The target is the protein component of ribonuclease P from Candidatus Nealsonbacteria.

Target sequence: MLPKINRLKKKKDFEHVLKQGRGLKDGFLSLKFAQNGRDSTRFGFVVGRKVSSKAVIRNKIKRRLRELARVRLGEIKKGFDVVVVAGKGAGVENKEATATIFNHLIIKLLN

Starting binder sequence: DEEVFNRIAAAANEKGAAAKKEGREALTDVFVELLAYVEEEYEDSDIYDELRDLVLEIYMDFENQ

In silico complex, binder last:
């Protein structure tokens, strides 16, 4: 379970990432990240309707992505706000592919 | 309400396409304005998080073009 201190919540924080962030893409995952001036890194996960029209499915995929971030928090650089967007292909059946792509995508954020 | 999602998606795609032609700064400004609009109109609604995510999804689609 990703701790709440590591979750991106406020509208202004999303706006900051859009304005100041760098973009990375690998397969069906994209991310944008920016320095936040804090001691912790925070994640916002977006799973679009093009992945599934069902909210239950989208929330399951969000939970999967939060867990991938949680298990690697100790290896990730501190002080970044990160927005991760899952596109078509991130369905529940692609658990292993999602983990592989997420891990490749965050390499630039590792200590 | 599906009608709200369709209206926001249509506005985001239309404004995003126009702004993309003008550059990254214009694209970002449009989507920052859309995020502000969604918060002001829907921040107390149970669909707010999903509307915010919709705007962010469409933004990233344009960024990745």
């Amino acid at each position: 379970m990703l701790p709440k201190i590591n979750r991106l919540k406020k509208k202004k924080d999303f706006e900051h990432v859009l304005k100041q962030g760098r973009g990375l893409k690998d397969g069906f995952l994209s991310l944008k990240f920016a320095q936040n001036g804090r001691d912790s890194t925070r994640f916002g996960f977006v799973v679009g309707r093009k992945v599934s029209s069902k909210a239950v499915i989208r929330n399951k995929i969000k939970r999967r992505l939060r867990e991938l971030a949680r298990v690697r928090l100790g290896e990730i650089k501190k002080g970044f706000d990160v927005v991760v967007v899952a596109g078509k292909g991130a369905g529940v059946e692609n658990k292993e592919a999602t983990a592989t792509i997420f891990n490749h995508l965050i390499i630039k954020l590792l200590n | 309400d599906e009608e709200v999602f369709n209206r926001i998606a249509a506005a985001a795609n239309e404004k995003g396409a126009a702004a993309k032609k003008e550059g990254r700064e214009a694209l970002t400004d449009v989507f920052v304005e859309l995020l502000a609009y969604v918060e002001e109109e829907y921040e107390d609604s149970d669909i707010y998080d999903e509307l915010r995510d919709l705007v962010l999804e469409i933004y990233m689609d344009f960024e990745n073009q």

All structures and effects described here are computed predictions, and none has been confirmed by experiment.

The first design carries F5Y/D53S. In the starting binder, which serves as the parent, Phe5 of helix 1 rests against target Arg49, while Asp53 of helix 3 touches target Val46 and forms a salt bridge with target Lys62. Computed binding goes down. Tyr5 keeps its contact, but Ser53 only grazes its partners. Binder Arg52 moves away from target Lys62 and hydrogen bonds to the backbone of target Lys9, which apparently does not make up for the lost salt bridge.

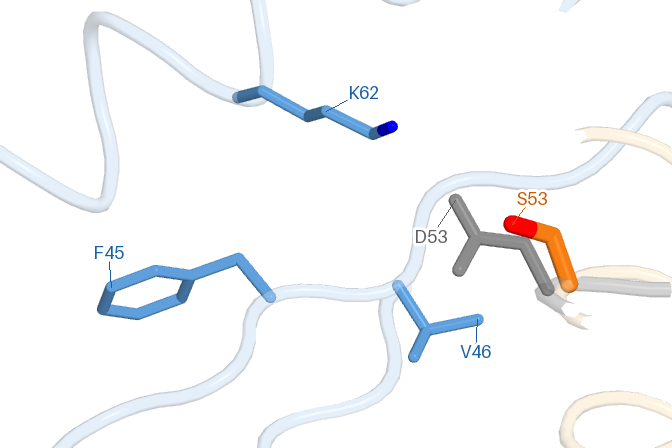
D53S beside target Phe45, Val46 and Lys62, with the old side chain in gray, the new one in orange and target residues in blue. Each close-up shows one of several predicted models, with close polar atoms joined by dashes; the description keeps to bonds found in a majority of the models.

E2S/F5Y/D53Y varies the same two positions and also replaces Glu2, which pairs with target Arg49. The combination is expected to reduce affinity sharply, and no reliable binding mode emerges. Removing two acids that face basic residues is a plausible cause.

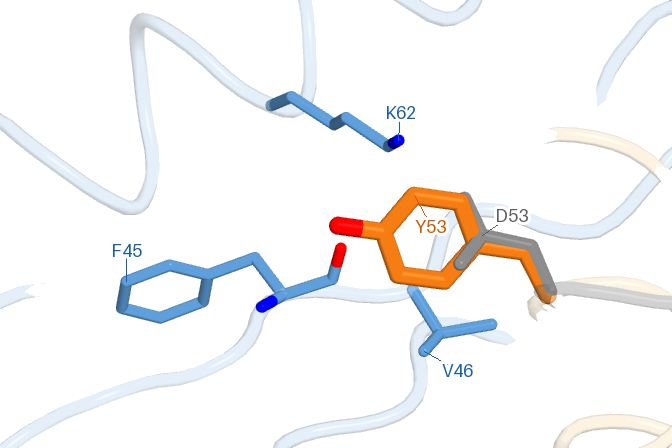
D53Y near target Phe45, Val46 and Lys62, with the variant laid onto the parent's pose.

Y48F/E63Q alters both ends of helix 3, where Tyr48 brushes target Lys11 and Glu63 forms a salt bridge with target Lys32. This is computed to be unfavorable. The binder sits differently, and neither new residue holds a steady contact. Glutamine has the size of glutamate without its charge, so the lost ion pair may have helped to position the helix.

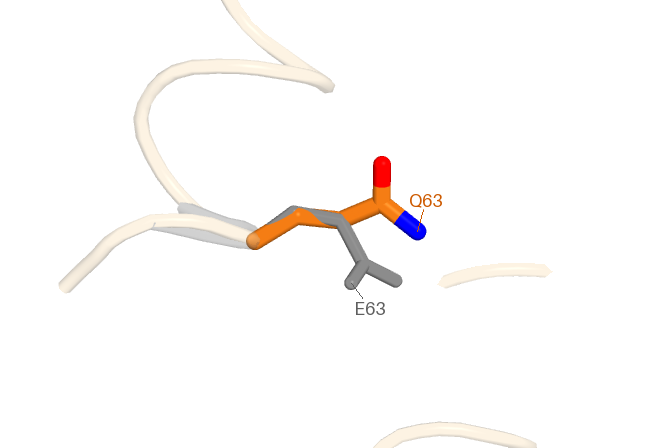
E63Q, with the parent laid onto the new pose and no target residue close enough to be drawn.

In helix 2, F31D/E39L replaces Phe31, which scarcely reaches target Leu18, and Glu39, which lies against target Lys11 and pairs with its charge. The substitutions are predicted to destabilize the complex severely, leaving its geometry uncertain. Leucine cannot form the salt bridge, and aspartate in place of an aromatic ring may disturb the binder's own packing.

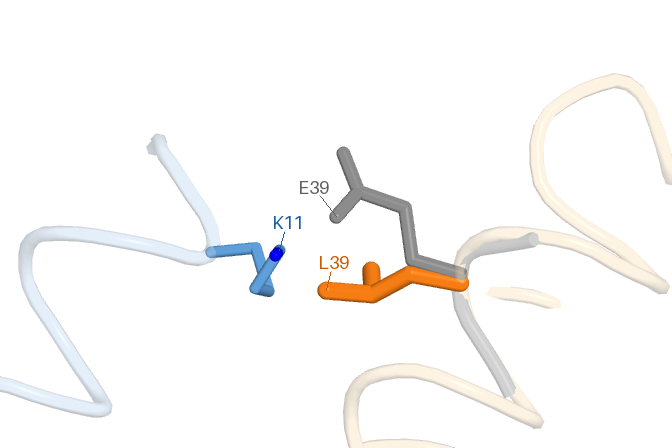
E39L near target Lys11, with the variant superimposed on the parent's pose.

R52L/Y59F returns to helix 3. Arg52 leans on target Phe14, close to the like charge of target Lys62, and Tyr59 touches target Leu18 while hydrogen bonding to target Lys32. Computed binding falls steeply, with no dependable pose. Any relief of repulsion seems to be outweighed, perhaps by loss of the tyrosine hydroxyl or of arginine's contact with the aromatic ring.

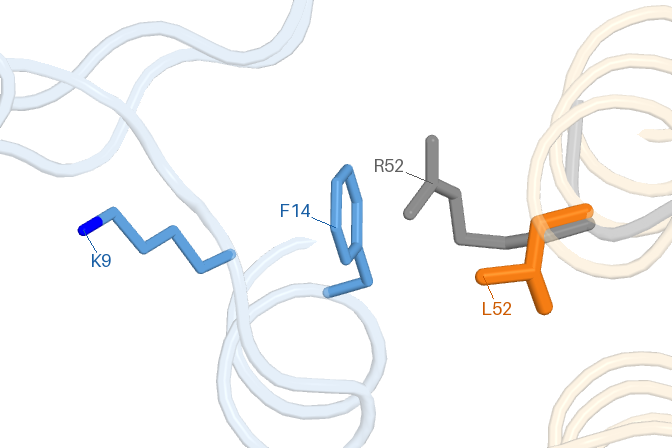
R52L near target Lys9 and Phe14, shown in the parent's pose.

The next design is A36D/L56K/D61A. Ala36 lies at the edge of target Lys11 and Glu15, Leu56 nestles among target Phe14, Leu18 and Val46, and Asp61 pairs with target Lys50. A large reduction in affinity is expected, and the binder cannot be placed with confidence. Lys56 is a likely culprit because it would bring charge into a nonpolar patch, although Ala61 also gives up a salt bridge.

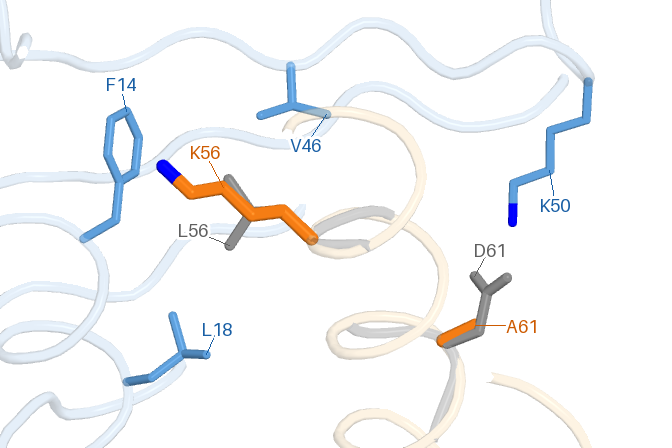
L56K and D61A laid onto the parent's pose, with target Phe14, Leu18, Val46 and Lys50.

A36L/E50Q/M60L changes Ala36 together with two residues of helix 3: Glu50, the partner of target Arg58, and Met60, which lies across target Ser30, Leu31 and Val85. The set is computed to be unfavorable. Gln50 loses the salt bridge, and Leu60 retains only target Val85. Along helix 2, binder Leu35 and Leu36 meet target Lys11 as binder Glu39 leaves it, and binder Asp29 pairs with target Lys19. These exchanges seem insufficient to offset the losses on helix 3.

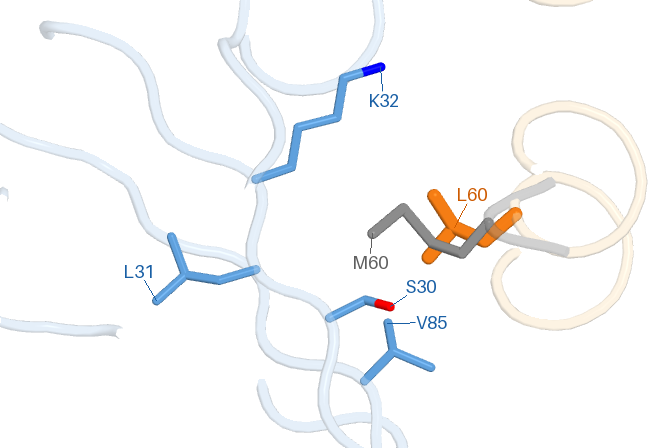
M60L with target Ser30, Leu31, Lys32 and Val85.

R24F/V32Y puts two aromatic residues into helix 2. Arg24 has no lasting target contact, whereas Val32 fits against target Glu15 and Lys19. Computed binding drops greatly, and the pose becomes unreliable. Tyrosine may be too large for the space that valine occupies.

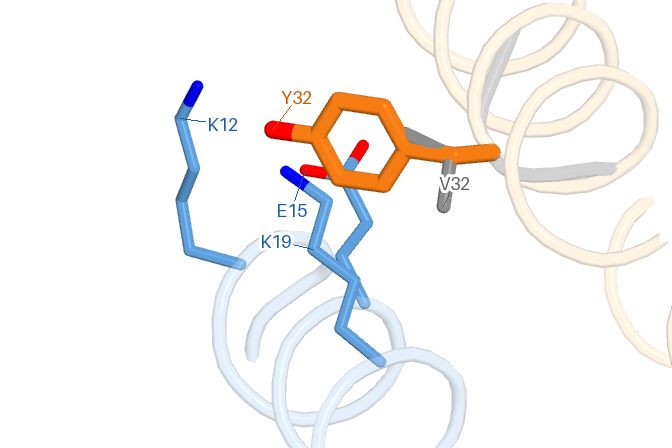
V32Y near target Lys12, Glu15 and Lys19, overlaid on the parent's pose.

E39H/E57Q/M60F replaces Glu39 at target Lys11, Glu57 at target Gly48 and Lys50, and Met60 at target Ser30, Leu31 and Val85. The combination is expected to enhance affinity greatly, and this design becomes the parent. Phe60 keeps methionine's contacts and extends to target Lys32 and Val83, suggesting that a broad ring covers these strands better than methionine or leucine does. Gln57 adds a hydrogen bond to the backbone of target Gly48, and binder Asp61 settles against target Lys50. His39 still touches target Lys11 without the salt bridge, so that ion pair is dispensable here. The gain cannot be assigned to any one substitution.

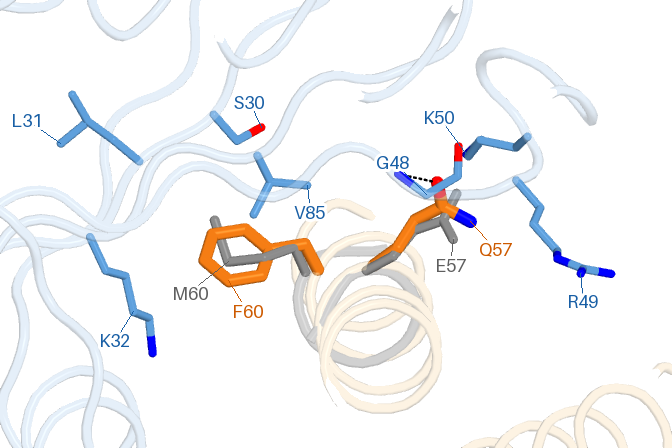
E57Q and M60F with target Ser30, Leu31, Lys32, Gly48, Arg49, Lys50 and Val85.

On this parent, F5M/L35F/L56E alters Phe5 at target Arg49, Leu35 at the fringe of target Lys11, Glu15 and Leu18, and Leu56 in the nonpolar patch. The design is predicted to destabilize the complex strongly and yields no trustworthy pose. Glu56, like lysine before it, would place charge against hydrophobic side chains, which probably contributes.

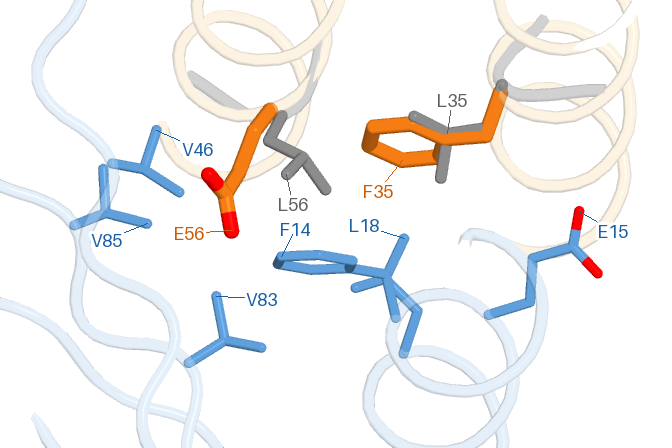
L56E and L35F in the parent's pose, near target Phe14, Glu15, Leu18, Val46, Val83 and Val85.

A36R/E50P/D53K replaces Ala36, near target Lys11, and the acids Glu50 and Asp53, which pair with target Arg58 and Lys62. It is computed to be highly unfavorable, with the binding mode unresolved. The new positive charges would face a surface that is already basic, and proline may distort helix 3.

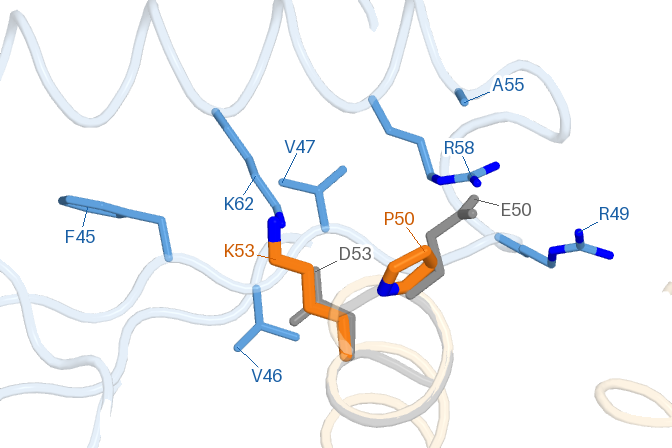
D53K and E50P laid onto the parent's pose, near target residues including Val46, Arg58 and Lys62.

In T28G/D61W/N64Y, the outgoing Thr28 touches target Leu18 and Lys19, Asp61 pairs with target Lys50, and Asn64 rests on target Lys25 while hydrogen bonding to target Ser30. Computed binding goes down by a wide margin. Tyr64 makes new hydrogen bonds to the backbone of target Leu24 and Leu31, and binder Gln57 and Tyr59 also gain backbone bonds. However, Gly28 and Trp61 hardly reach the target. The lost packing and salt bridge, along with glycine's poor helix propensity, may outweigh the additions.

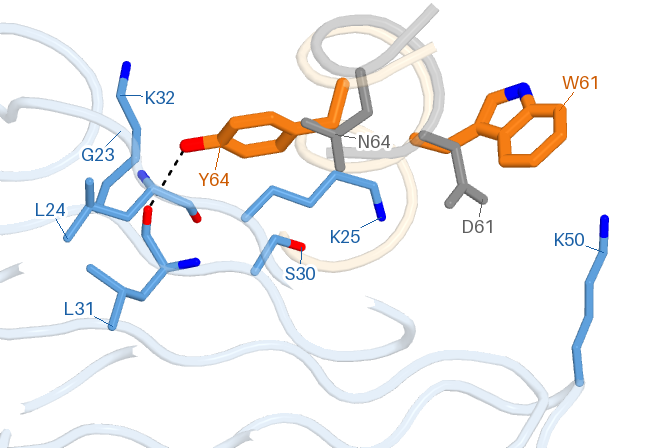
N64Y and D61W with target Gly23, Leu24, Lys25, Ser30, Leu31, Lys32 and Lys50.

A36D/D49E changes two peripheral residues: Ala36, which grazes target Lys11 and Glu15, and Asp49 of helix 3, which has no steady partner. The pair is predicted to stabilize the complex and is carried into the new parent. Asp36 forms a salt bridge with target Lys11 despite the nearby target Glu15, and Glu49, longer by one methylene, reaches target Lys62. Binder Leu35 also closes onto target Glu15. Either ion pair may contribute, and the result suggests that A36D was not the main liability in A36D/L56K/D61A.

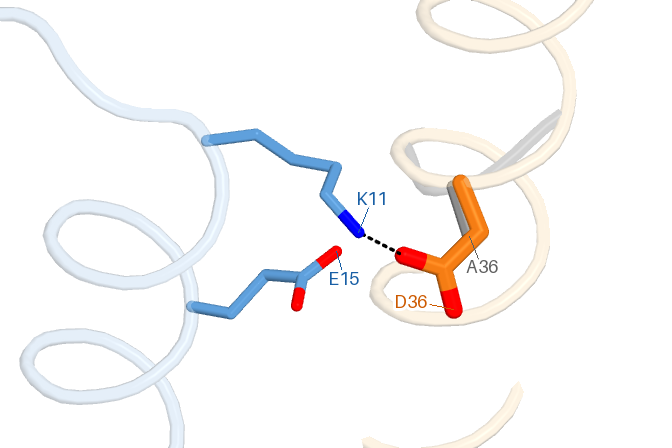
A36D with target Lys11 and Glu15.

D36N/D53W/L56V replaces the aspartates paired with target Lys11 and Lys62, along with the leucine set among target Phe14, Leu18 and Val46. This is expected to reduce affinity severely, and no pose is well supported. Both salt bridges become impossible, and valine, although nonpolar, may be too short to fill the patch.

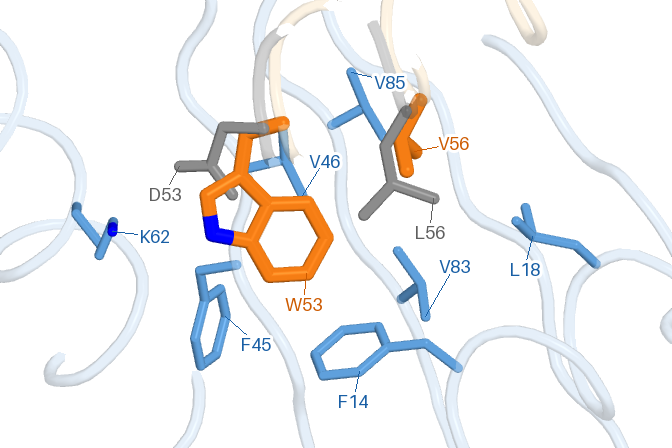
D53W and L56V with target Phe14, Leu18, Phe45, Val46, Lys62, Val83 and Val85.

E14R/R24P/V32I changes Glu14 of helix 1 and Arg24, neither in regular contact with the target, and Val32, which meets target Glu15 and Lys19. Computed binding is essentially unchanged, and the parent is retained. Arg14 and Pro24 find no steady partners, while Ile32 keeps valine's contacts. Position 32 thus seems to accept a modest increase in size, and the tolerance at position 24 points toward tyrosine as the problem in R24F/V32Y.

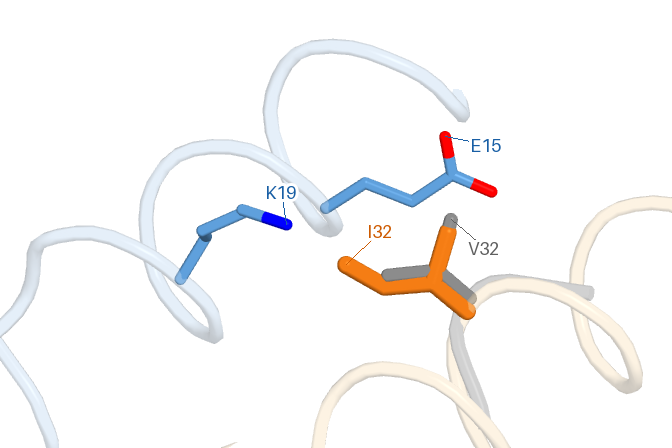
V32I with target Glu15 and Lys19.

E49Q/D53E/N64K alters both acids paired with target Lys62, as well as Asn64 at target Lys25 and Ser30. It is computed to be very unfavorable, and the binder's placement is uncertain. Gln49 lacks the charge, and Lys64 would sit near another lysine. Glu53 remains acidic, so any cost there would probably come from its length.

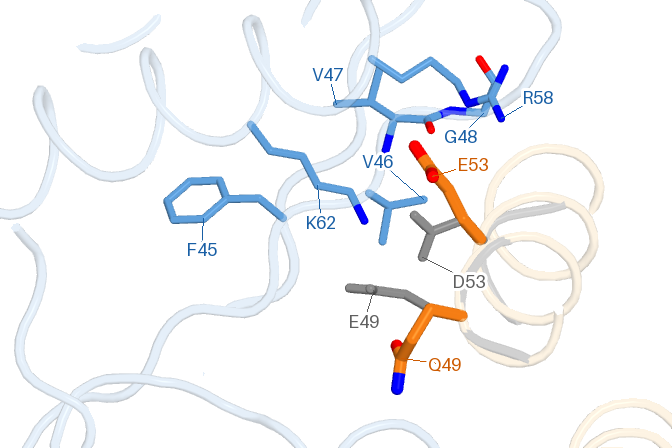
D53E and E49Q overlaid on the parent's pose, near target residues including Val46, Arg58 and Lys62.

R52Y/D53L/L56D replaces neighboring residues on helix 3 that together engage target Phe14, Leu18, Val46 and Lys62. The substitutions are predicted to destabilize the complex greatly, without a credible pose. Leucine now faces a charge and aspartate a nonpolar patch, a reversal that likely suits neither site.

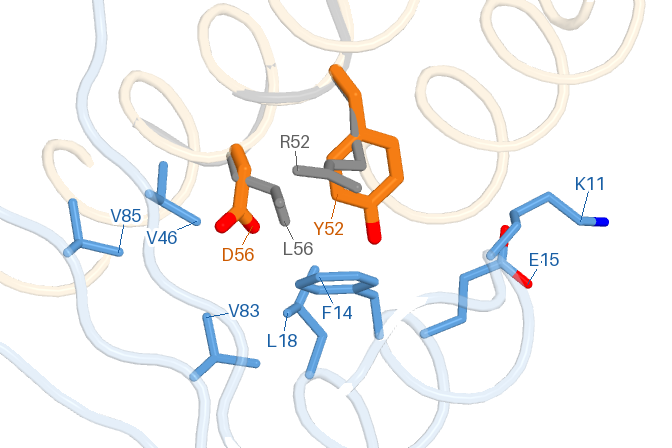
R52Y and L56D in the parent's pose, near target Lys11, Phe14, Glu15, Leu18, Val46, Val83 and Val85.

The best design is therefore A36D/E39H/D49E/E57Q/M60F. Its interface is predicted with confidence, and its expected affinity is much higher than that of the starting binder.

Final binder sequence: DEEVFNRIAAAANEKGAAAKKEGREALTDVFVELLDYVHEEYEDSDIYEELRDLVLQIYFDFENQ

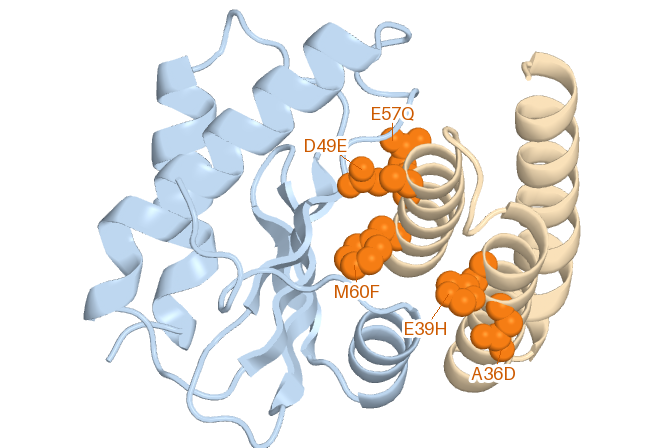
The final complex, with the target in pale blue, the binder in pale orange and the side chains that differ from the start as orange spheres.

For this target, the predictions favor a nonpolar center bordered by acids, carried mainly on binder helix 3. At the center, binder Leu56 covers target Phe14, Leu18 and Val46, and Phe60 spreads over the strands bearing target Leu31, Val83 and Val85. Around them, the preferred design pairs binder Glu49 and Asp53 with target Lys62, Glu50 with target Arg58, Asp61 with target Lys50, Glu63 with target Lys32, Asp36 with target Lys11, and Glu2 with target Arg49. Hydrogen bonds from binder Gln57, Tyr59 and Asn64 complete the interface, together with compact side chains at binder positions 28 and 32.

The predictions disfavor charged or shorter residues at binder position 56, a bulky ring at 32, and new positive charge opposite the target's lysines and arginines. Every design that replaces binder Asp53 is also computed to be unfavorable. Because the substitutions were always made in combination, each of these preferences remains an inference.